Side-chain substitutions in a minibinder against a Bartonella HTH protein

The target is an HTH cro/C1-type domain-containing protein from Bartonella, or possibly one domain of it: MAKSEKKPKTELAKRLCEVRLALGFTQRKQFADHLTVPESTMYNYETGLREPPSSMLVIYKNICGIDVNWLLTGEGEMFSDMAKAKAAGFKAPIIPTGLMKKLGRIAYTTYRDANIKLPPENIAELAAELYGKLQELVQNINDTEEVELTLPLLKLHLKRQIEAESAHLETTQDTA

The starting design is a 66-residue minibinder: NYKGKDGFDFSKLSDDEFFDLIEDFDEEVNRLAEETGYPLYNLKSFENFVKMNVSDFFSRFARSQQ

A model of the two together, with the target as the first chain:
Amino acid sequence: MAKSEKKPKTELAKRLCEVRLALGFTQRKQFADHLTVPESTMYNYETGLREPPSSMLVIYKNICGIDVNWLLTGEGEMFSDMAKAKAAGFKAPIIPTGLMKKLGRIAYTTYRDANIKLPPENIAELAAELYGKLQELVQNINDTEEVELTLPLLKLHLKRQIEAESAHLETTQDTA
Amino acid sequence: NYKGKDGFDFSKLSDDEFFDLIEDFDEEVNRLAEETGYPLYNLKSFENFVKMNVSDFFSRFARSQQ
Repeated sequence: MAKSEKKPKTELAKRLCEVRLALGFTQRKQFADHLTVPESTMYNYETGLREPPSSMLVIYKNICGIDVNWLLTGEGEMFSDMAKAKAAGFKAPIIPTGLMKKLGRIAYTTYRDANIKLPPENIAELAAELYGKLQELVQNINDTEEVELTLPLLKLHLKRQIEAESAHLETTQDTA
Repeated sequence: NYKGKDGFDFSKLSDDEFFDLIEDFDEEVNRLAEETGYPLYNLKSFENFVKMNVSDFFSRFARSQQ
């Protein structure tokens, strides 16, 4: 029977999924085969149905160069050994040419239209946040058509955020 | 009437100058990621990388306008 897709139940399971995807394994079976682990076992770990034993965490470290402290706590960086990570398939994601400029333009014009001028560093940080939201909304960040269709939604969300922040600030600034 | 880091008044930039500056920052981020090998493997890592480099980049810009 095909297993139903489940979202990770725990932060550890979430990070296990992140590792597989960062190494380029879109299919759980391919990653399980790479680690010499049954696919059903990997499914249990990546959904949080079972916790992996410490011997499994050592495999992530030794085969994939994973930082076990990050894997367990989320603090720090995913990889402790970049040579092993690259050998296991890691490629740093490349931000599509011009995407940060488009997101910066959205951030800048949306704040400007609300009569708020932010410094470029704040706009650059907002663009990075918008990139994260875009990545959550699209299936493929390199699909130009999907990205372009999603940008107006990001702008709308940011506009609403600004309006909520302005209303809150006016309420709190009455005491100052 | 916001003042940026180092006191530079970024409101003096035209829209086009501002967009050029953001484009330069985009290029700088990509260049630094390639040169340092910084792992941009997920959303948190990318946000951290931007935050680590944004202050230095815009401080250099502000000083160059003096």

The site is mostly helical. It offers nonpolar surface at target I95, M100, P120, I123, A124 and A128, along with the rings of Y108 and Y131. Basic K101, R105 and R112 lie by the binder's first helix, and acidic E121 and E125 by its second. Below, every residue numbered above 66 is the target's, and the rest are the binder's.

Nothing here has been measured: the structures are predictions, and every statement about binding is inferred from them. Each design is built on and compared with the template, meaning the best design up to that point.

1. F18->A and V54->M together leave predicted affinity about where it was. In the first helix, F18 lies against target Y108, P120 and I123, while alanine keeps only Y108. In the second, methionine gives up valine's contact with target E121. Binder I22 now reaches I123, which may make up for some of the lost packing. The starting design remains the template.

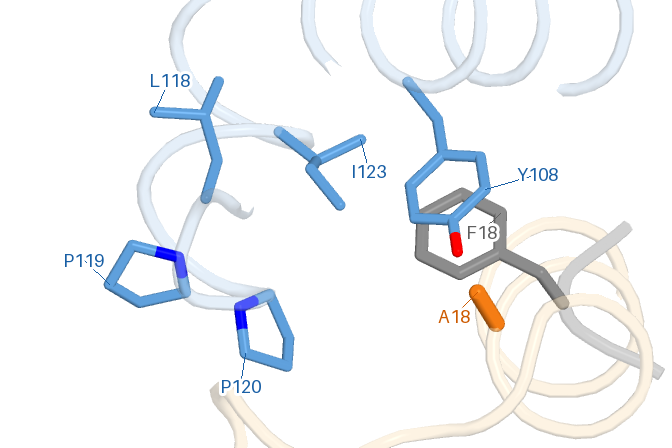
F18->A beside target Y108, P120 and I123, with the old side chain in gray, the new one in orange and target residues in blue. Here and below, any dashes link polar atoms that lie close in one sampled model; only those that persist from model to model count as bonds in the text.

2. With D26->L and L40->D, computed binding is essentially unchanged. Leucine at 26 rests on target M100, as aspartate did. In the loop between the helices, L40 only grazes target P93, and its acidic replacement sits near the like charge of E77. A better nonpolar match could be offsetting that repulsion, but the binder also shifts on the target, which blurs the comparison. Neither substitution is kept.

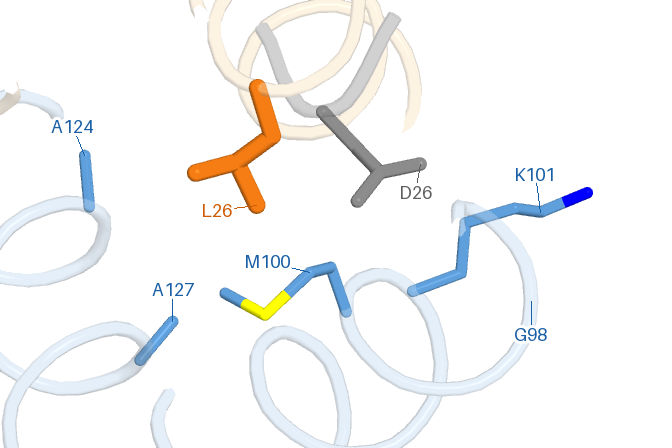
D26->L with target M100, K101, A124 and A127.

3. N30->L and N48->R make predicted affinity rise sharply. Position 30, in the first helix, just brushes target I95 with either side chain. In the second helix, N48 has no stable partner, whereas the longer, positive arginine forms a salt bridge with E77 in a target loop. That charge pair is the likelier explanation, although the two substitutions are not tested apart. Both enter the template.

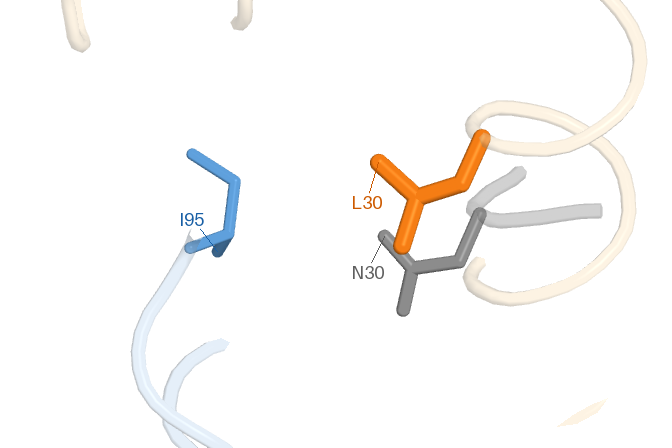
N30->L next to target I95.

4. The calculation strongly disfavors E23->Y with P39->W. In the template, binder E23 forms a salt bridge with target K101, and loop residue P39 sits against target F79 and M82. The variant cannot be placed reliably, so its contacts are unknown. Losing the charge could hurt, as could replacing a compact, rigid proline with a bulky ring. The template stands.

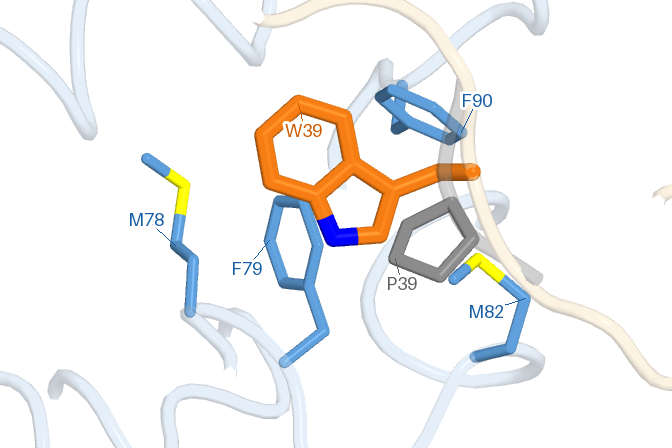
P39->W with target M78, F79, M82 and F90.

5. Computed binding goes down with Y2->M and F18->L. Methionine at 2 only skims target residues K117 to P120, much as tyrosine skimmed P119. Leucine at 18 retains Y108, P120 and I123 but loses P119, and binder L21 comes away from P120. Looser packing around the two target prolines may outweigh a new salt bridge from binder D20 to K101. The pair is dropped.

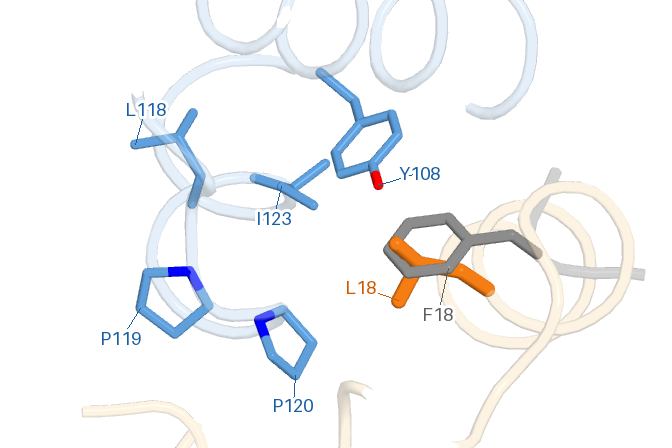
F18->L among target Y108, P119, P120 and I123.

6. Pairing F18->L with F58->I gives a design far less likely to bind, by the model. The template's rings approach target P120 from different helices, with F18 also touching Y108, P119 and I123, and F58 touching E121 and A124. No trustworthy arrangement emerges for the variant. Shrinking both rings plausibly leaves too little to cover this patch, and the template keeps them.

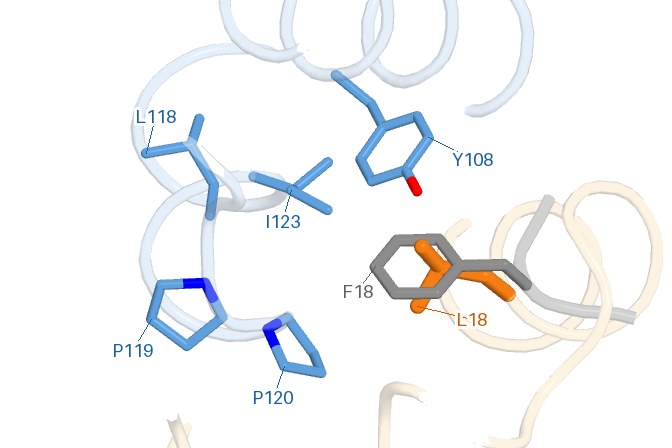
F18->L with target Y108, L118, P119, P120 and I123.

7. F19->L and S55->Y are favored by the calculation. Leucine at 19 meets the same target residues as phenylalanine, R105 and Y108. The visible difference is in the second helix, where S55 hardly reaches target E121 but tyrosine lies against it and hydrogen bonds to E125. A long side chain with a donor at its tip seems to suit this acidic patch, though binder I22 also gains packing on I123 and A124. This design becomes the template.

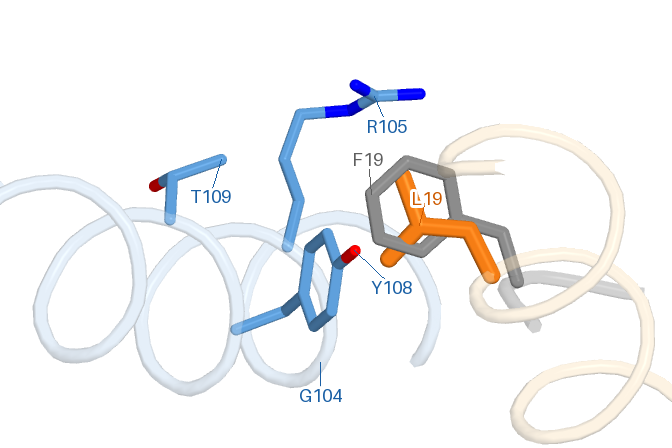
F19->L with target G104, R105, Y108 and T109.

8. Predicted affinity falls steeply with D26->E and Y55->F. Glutamate at 26 preserves both the contact with target M100 and the hydrogen bond to Y131 that aspartate makes in this template. Phenylalanine at 55 lacks the hydroxyl that bonds to E125, and it leaves E121 too. The missing hydroxyl is the main suspect, but the first helix also loses contacts with Y108 and P120, so the longer acid may share the blame. Neither is carried forward.

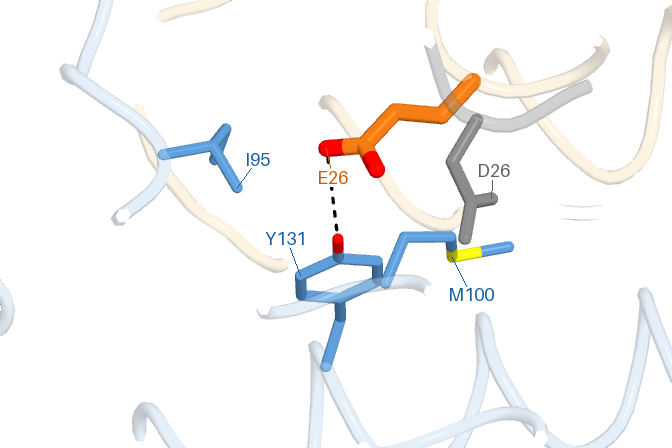
D26->E near target I95, M100 and Y131.

9. E47->K with V54->L lowers computed binding. Both second-helix positions keep their target neighbors, A128 and E129 for residue 47, and E121 and E125 for residue 54. Elsewhere, the first helix loses some packing while the loop and second helix gain some. The contacts offer no clear explanation, and the template is unchanged.

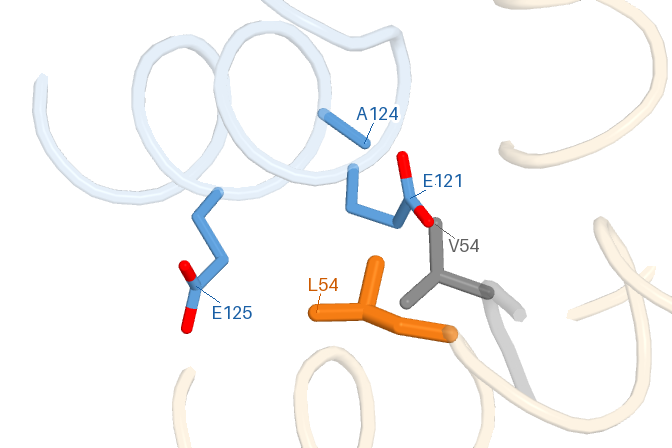
V54->L beside target E121, A124 and E125.

10. A design carrying F18->L and Y55->V is much less likely to bind, according to the model. Leucine holds on to target Y108 and P120 but not I123. Valine, short and unable to hydrogen bond through its side chain, loses tyrosine's hold on E121 and E125. Each helix thus gives up contact with the same stretch of target, and both losses may contribute. The design is set aside.

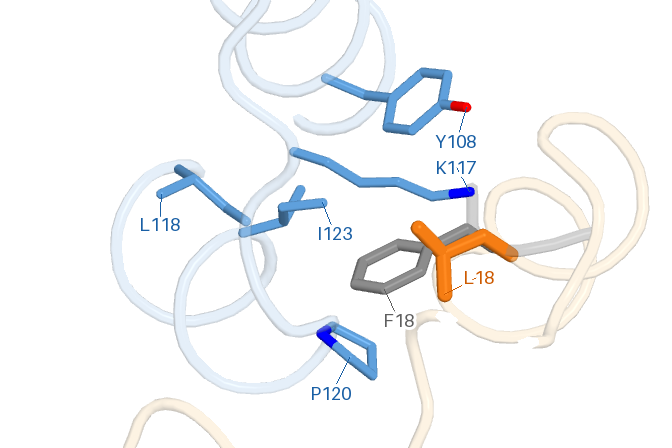
F18->L with target Y108, P120 and I123, the old binder laid onto the new pose.

11. F18->I and I22->N send predicted affinity far down. Isoleucine at 18 touches only target Y108, leaving P120 and I123. A helical turn away, I22 covers P120, I123 and A124, while asparagine keeps I123 and hydrogen bonds to the backbone of P120. That bond appears to be a poor trade for nonpolar packing. If I22 cushions the loss of the ring in design 1, that support is missing here. The template retains F18 and I22.

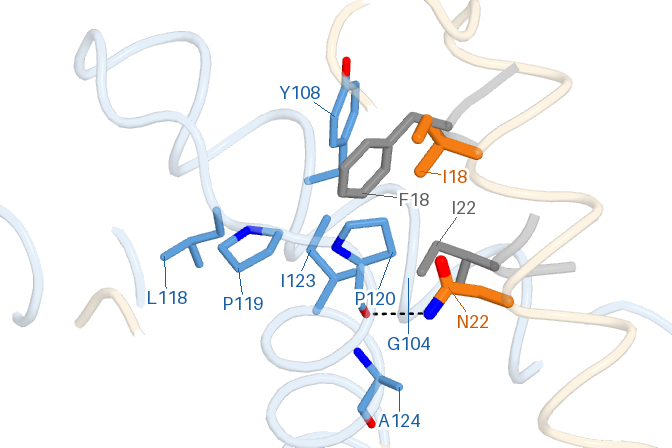
F18->I and I22->N with target Y108, P120, I123 and A124.

12. N1->Q plus F46->Y is heavily disfavored by the calculation. The terminal substitution loses only a glancing contact with target K117. In the second helix, F46 sits among target I95, M100 and Y131, but tyrosine no longer touches M100, and neither does binder L30. The likely reading is that a hydroxyl fits badly in this largely nonpolar cluster. Both substitutions are discarded.

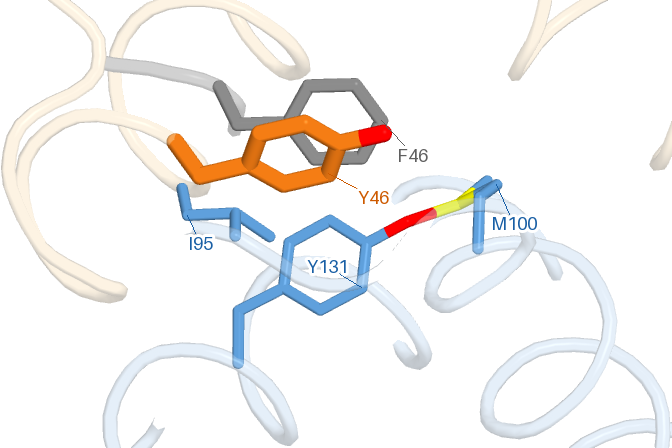
F46->Y among target I95, M100 and Y131.

13. Computed binding drops a long way with E47->H and V54->Y. In the template, E47 lies on target A128 and E129, and V54 on E121 and E125. The variant's placement is too uncertain to read contacts from. One possibility is that tyrosine is too large for the space valine fills, though histidine may also matter. The template stays.

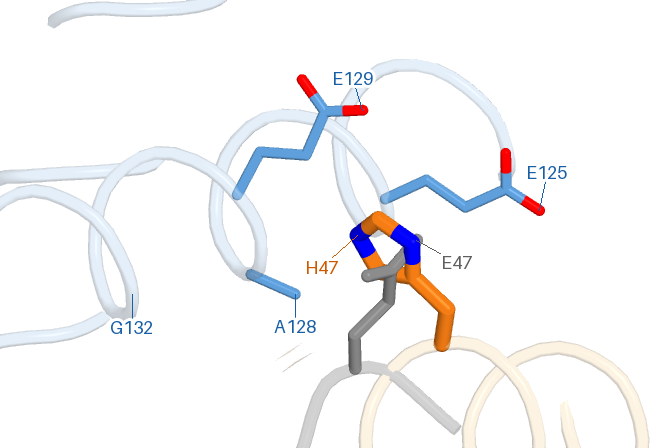
E47->H with target E125, A128, E129 and G132.

14. With R48->N and M52->E, predicted affinity falls sharply. Returning to asparagine removes the salt bridge and packing with target E77. Position 52 has no lasting target contact either way, although glutamate adds negative charge to a helix that faces an acidic surface. Together with design 3, this supports a role for arginine without isolating it. R48 and M52 remain.

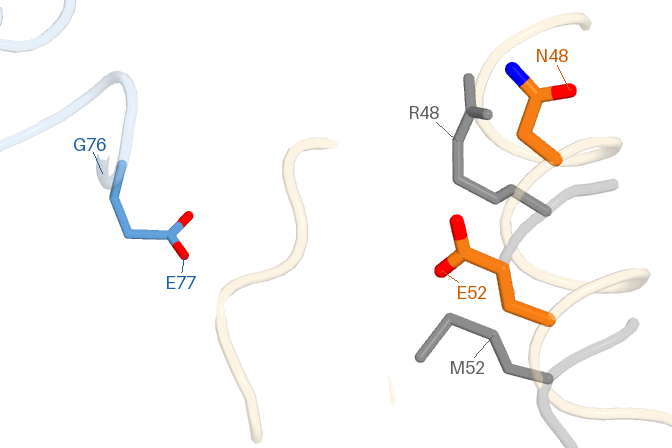
R48->N and M52->E with target G76 and E77.

15. L30->Y and E47->K leave the design far less likely to bind, by the model. Position 30 trades target M100 for packing on P93 and a hydrogen bond to its backbone. Lysine at 47 forms a salt bridge with E129 but loses A128. Meanwhile, binder L19 leaves Y108, and L21 and I22 leave P120. The new polar contacts apparently fail to repay the disturbed packing, and neither substitution is adopted.

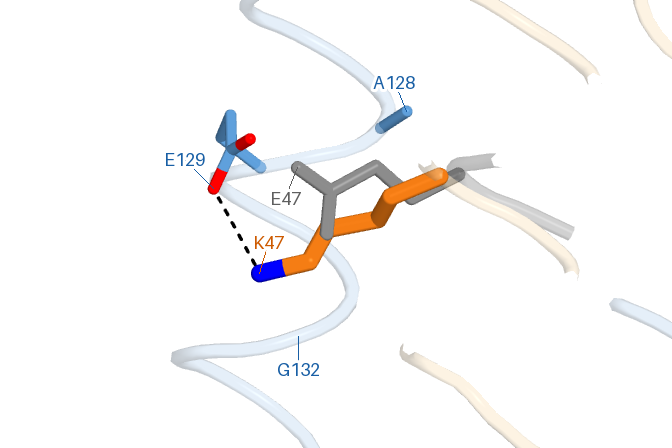
E47->K beside target A128, E129 and G132.

16. For K44->E with Y55->V, computed binding goes down steeply. Template K44 rests against target G132 and Q135, while Y55 engages E121 and E125. The model finds no dependable position for the variant, so any explanation is tentative. Valine cannot supply tyrosine's hydrogen bond, and an acid at 44 may be repelled by nearby target glutamates. The template is kept.

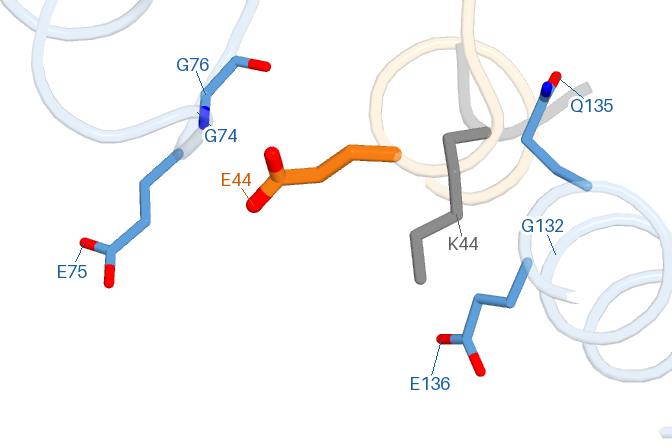
K44->E with target E75, G132, Q135 and E136, the variant laid onto the earlier design's pose.

17. Predicted affinity rises with L19->F and D26->F. The restored ring at 19 touches target K101 as well as R105 and Y108. Phenylalanine at 26 gives up the hydrogen bond to Y131 but extends from M100 onto A127 and A128, a nonpolar surface that should suit a ring better than an acid. Binder D20 gains a salt bridge with K101, while D15 loses its hold on Y108. Since design 7 improves with the opposite swap at 19, F26 is the more plausible contributor. Both are kept.

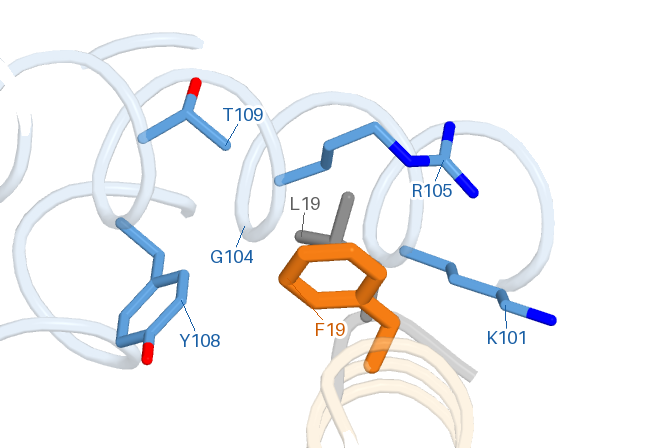
L19->F with target K101, R105 and Y108.

Design 17 is the best overall, with predicted affinity far above the start and a confidently modelled interface. Its net substitutions are D26->F, N30->L, N48->R and S55->Y.

Its sequence is: NYKGKDGFDFSKLSDDEFFDLIEDFFEEVLRLAEETGYPLYNLKSFERFVKMNVYDFFSRFARSQQ

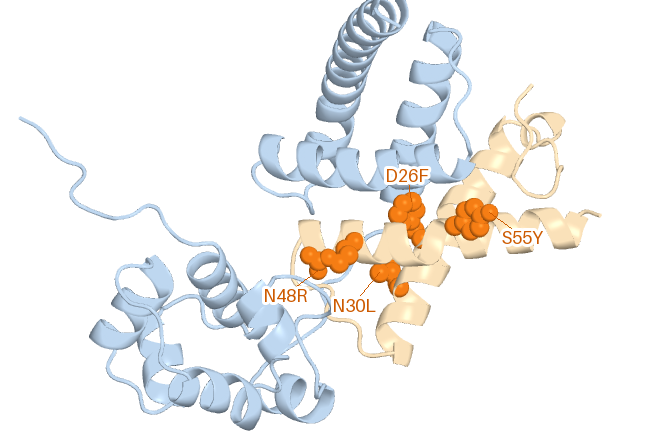
The whole final complex, with the target in pale blue, the binder in pale orange and side chains that differ from the start as orange spheres.

Against this target, the predictions favor a broad nonpolar face built from both helices. Binder F18, I22, F25 and F58 cover the region around target P120, I123 and A124, while F26, L30 and F46 cover I95, M100, A128 and their neighbors. Position 19 accepts phenylalanine or leucine. Phenylalanine is the safest choice at 18, although one design with alanine there holds level.

Around that face, they favor acids at binder 15 and 20 opposite target R112 and K101, arginine at 48 toward E77, and tyrosine at 55 toward E121 and E125. The R48 and Y55 contacts appear in earlier templates but are not among those of the final model, so their exact roles are less certain.

The calculation disfavors designs that put polar groups at 22 or 46, shrink 58, remove the hydroxyl at 55, add bulk at 30, 39 or 54, or remove or reverse the charges at 23, 44, 47 or 48. Each of these warnings comes from paired substitutions, so none is pinned to one residue. Across the series, a new hydrogen bond or salt bridge alone does not assure higher predicted affinity, so check what happens to the packing around it.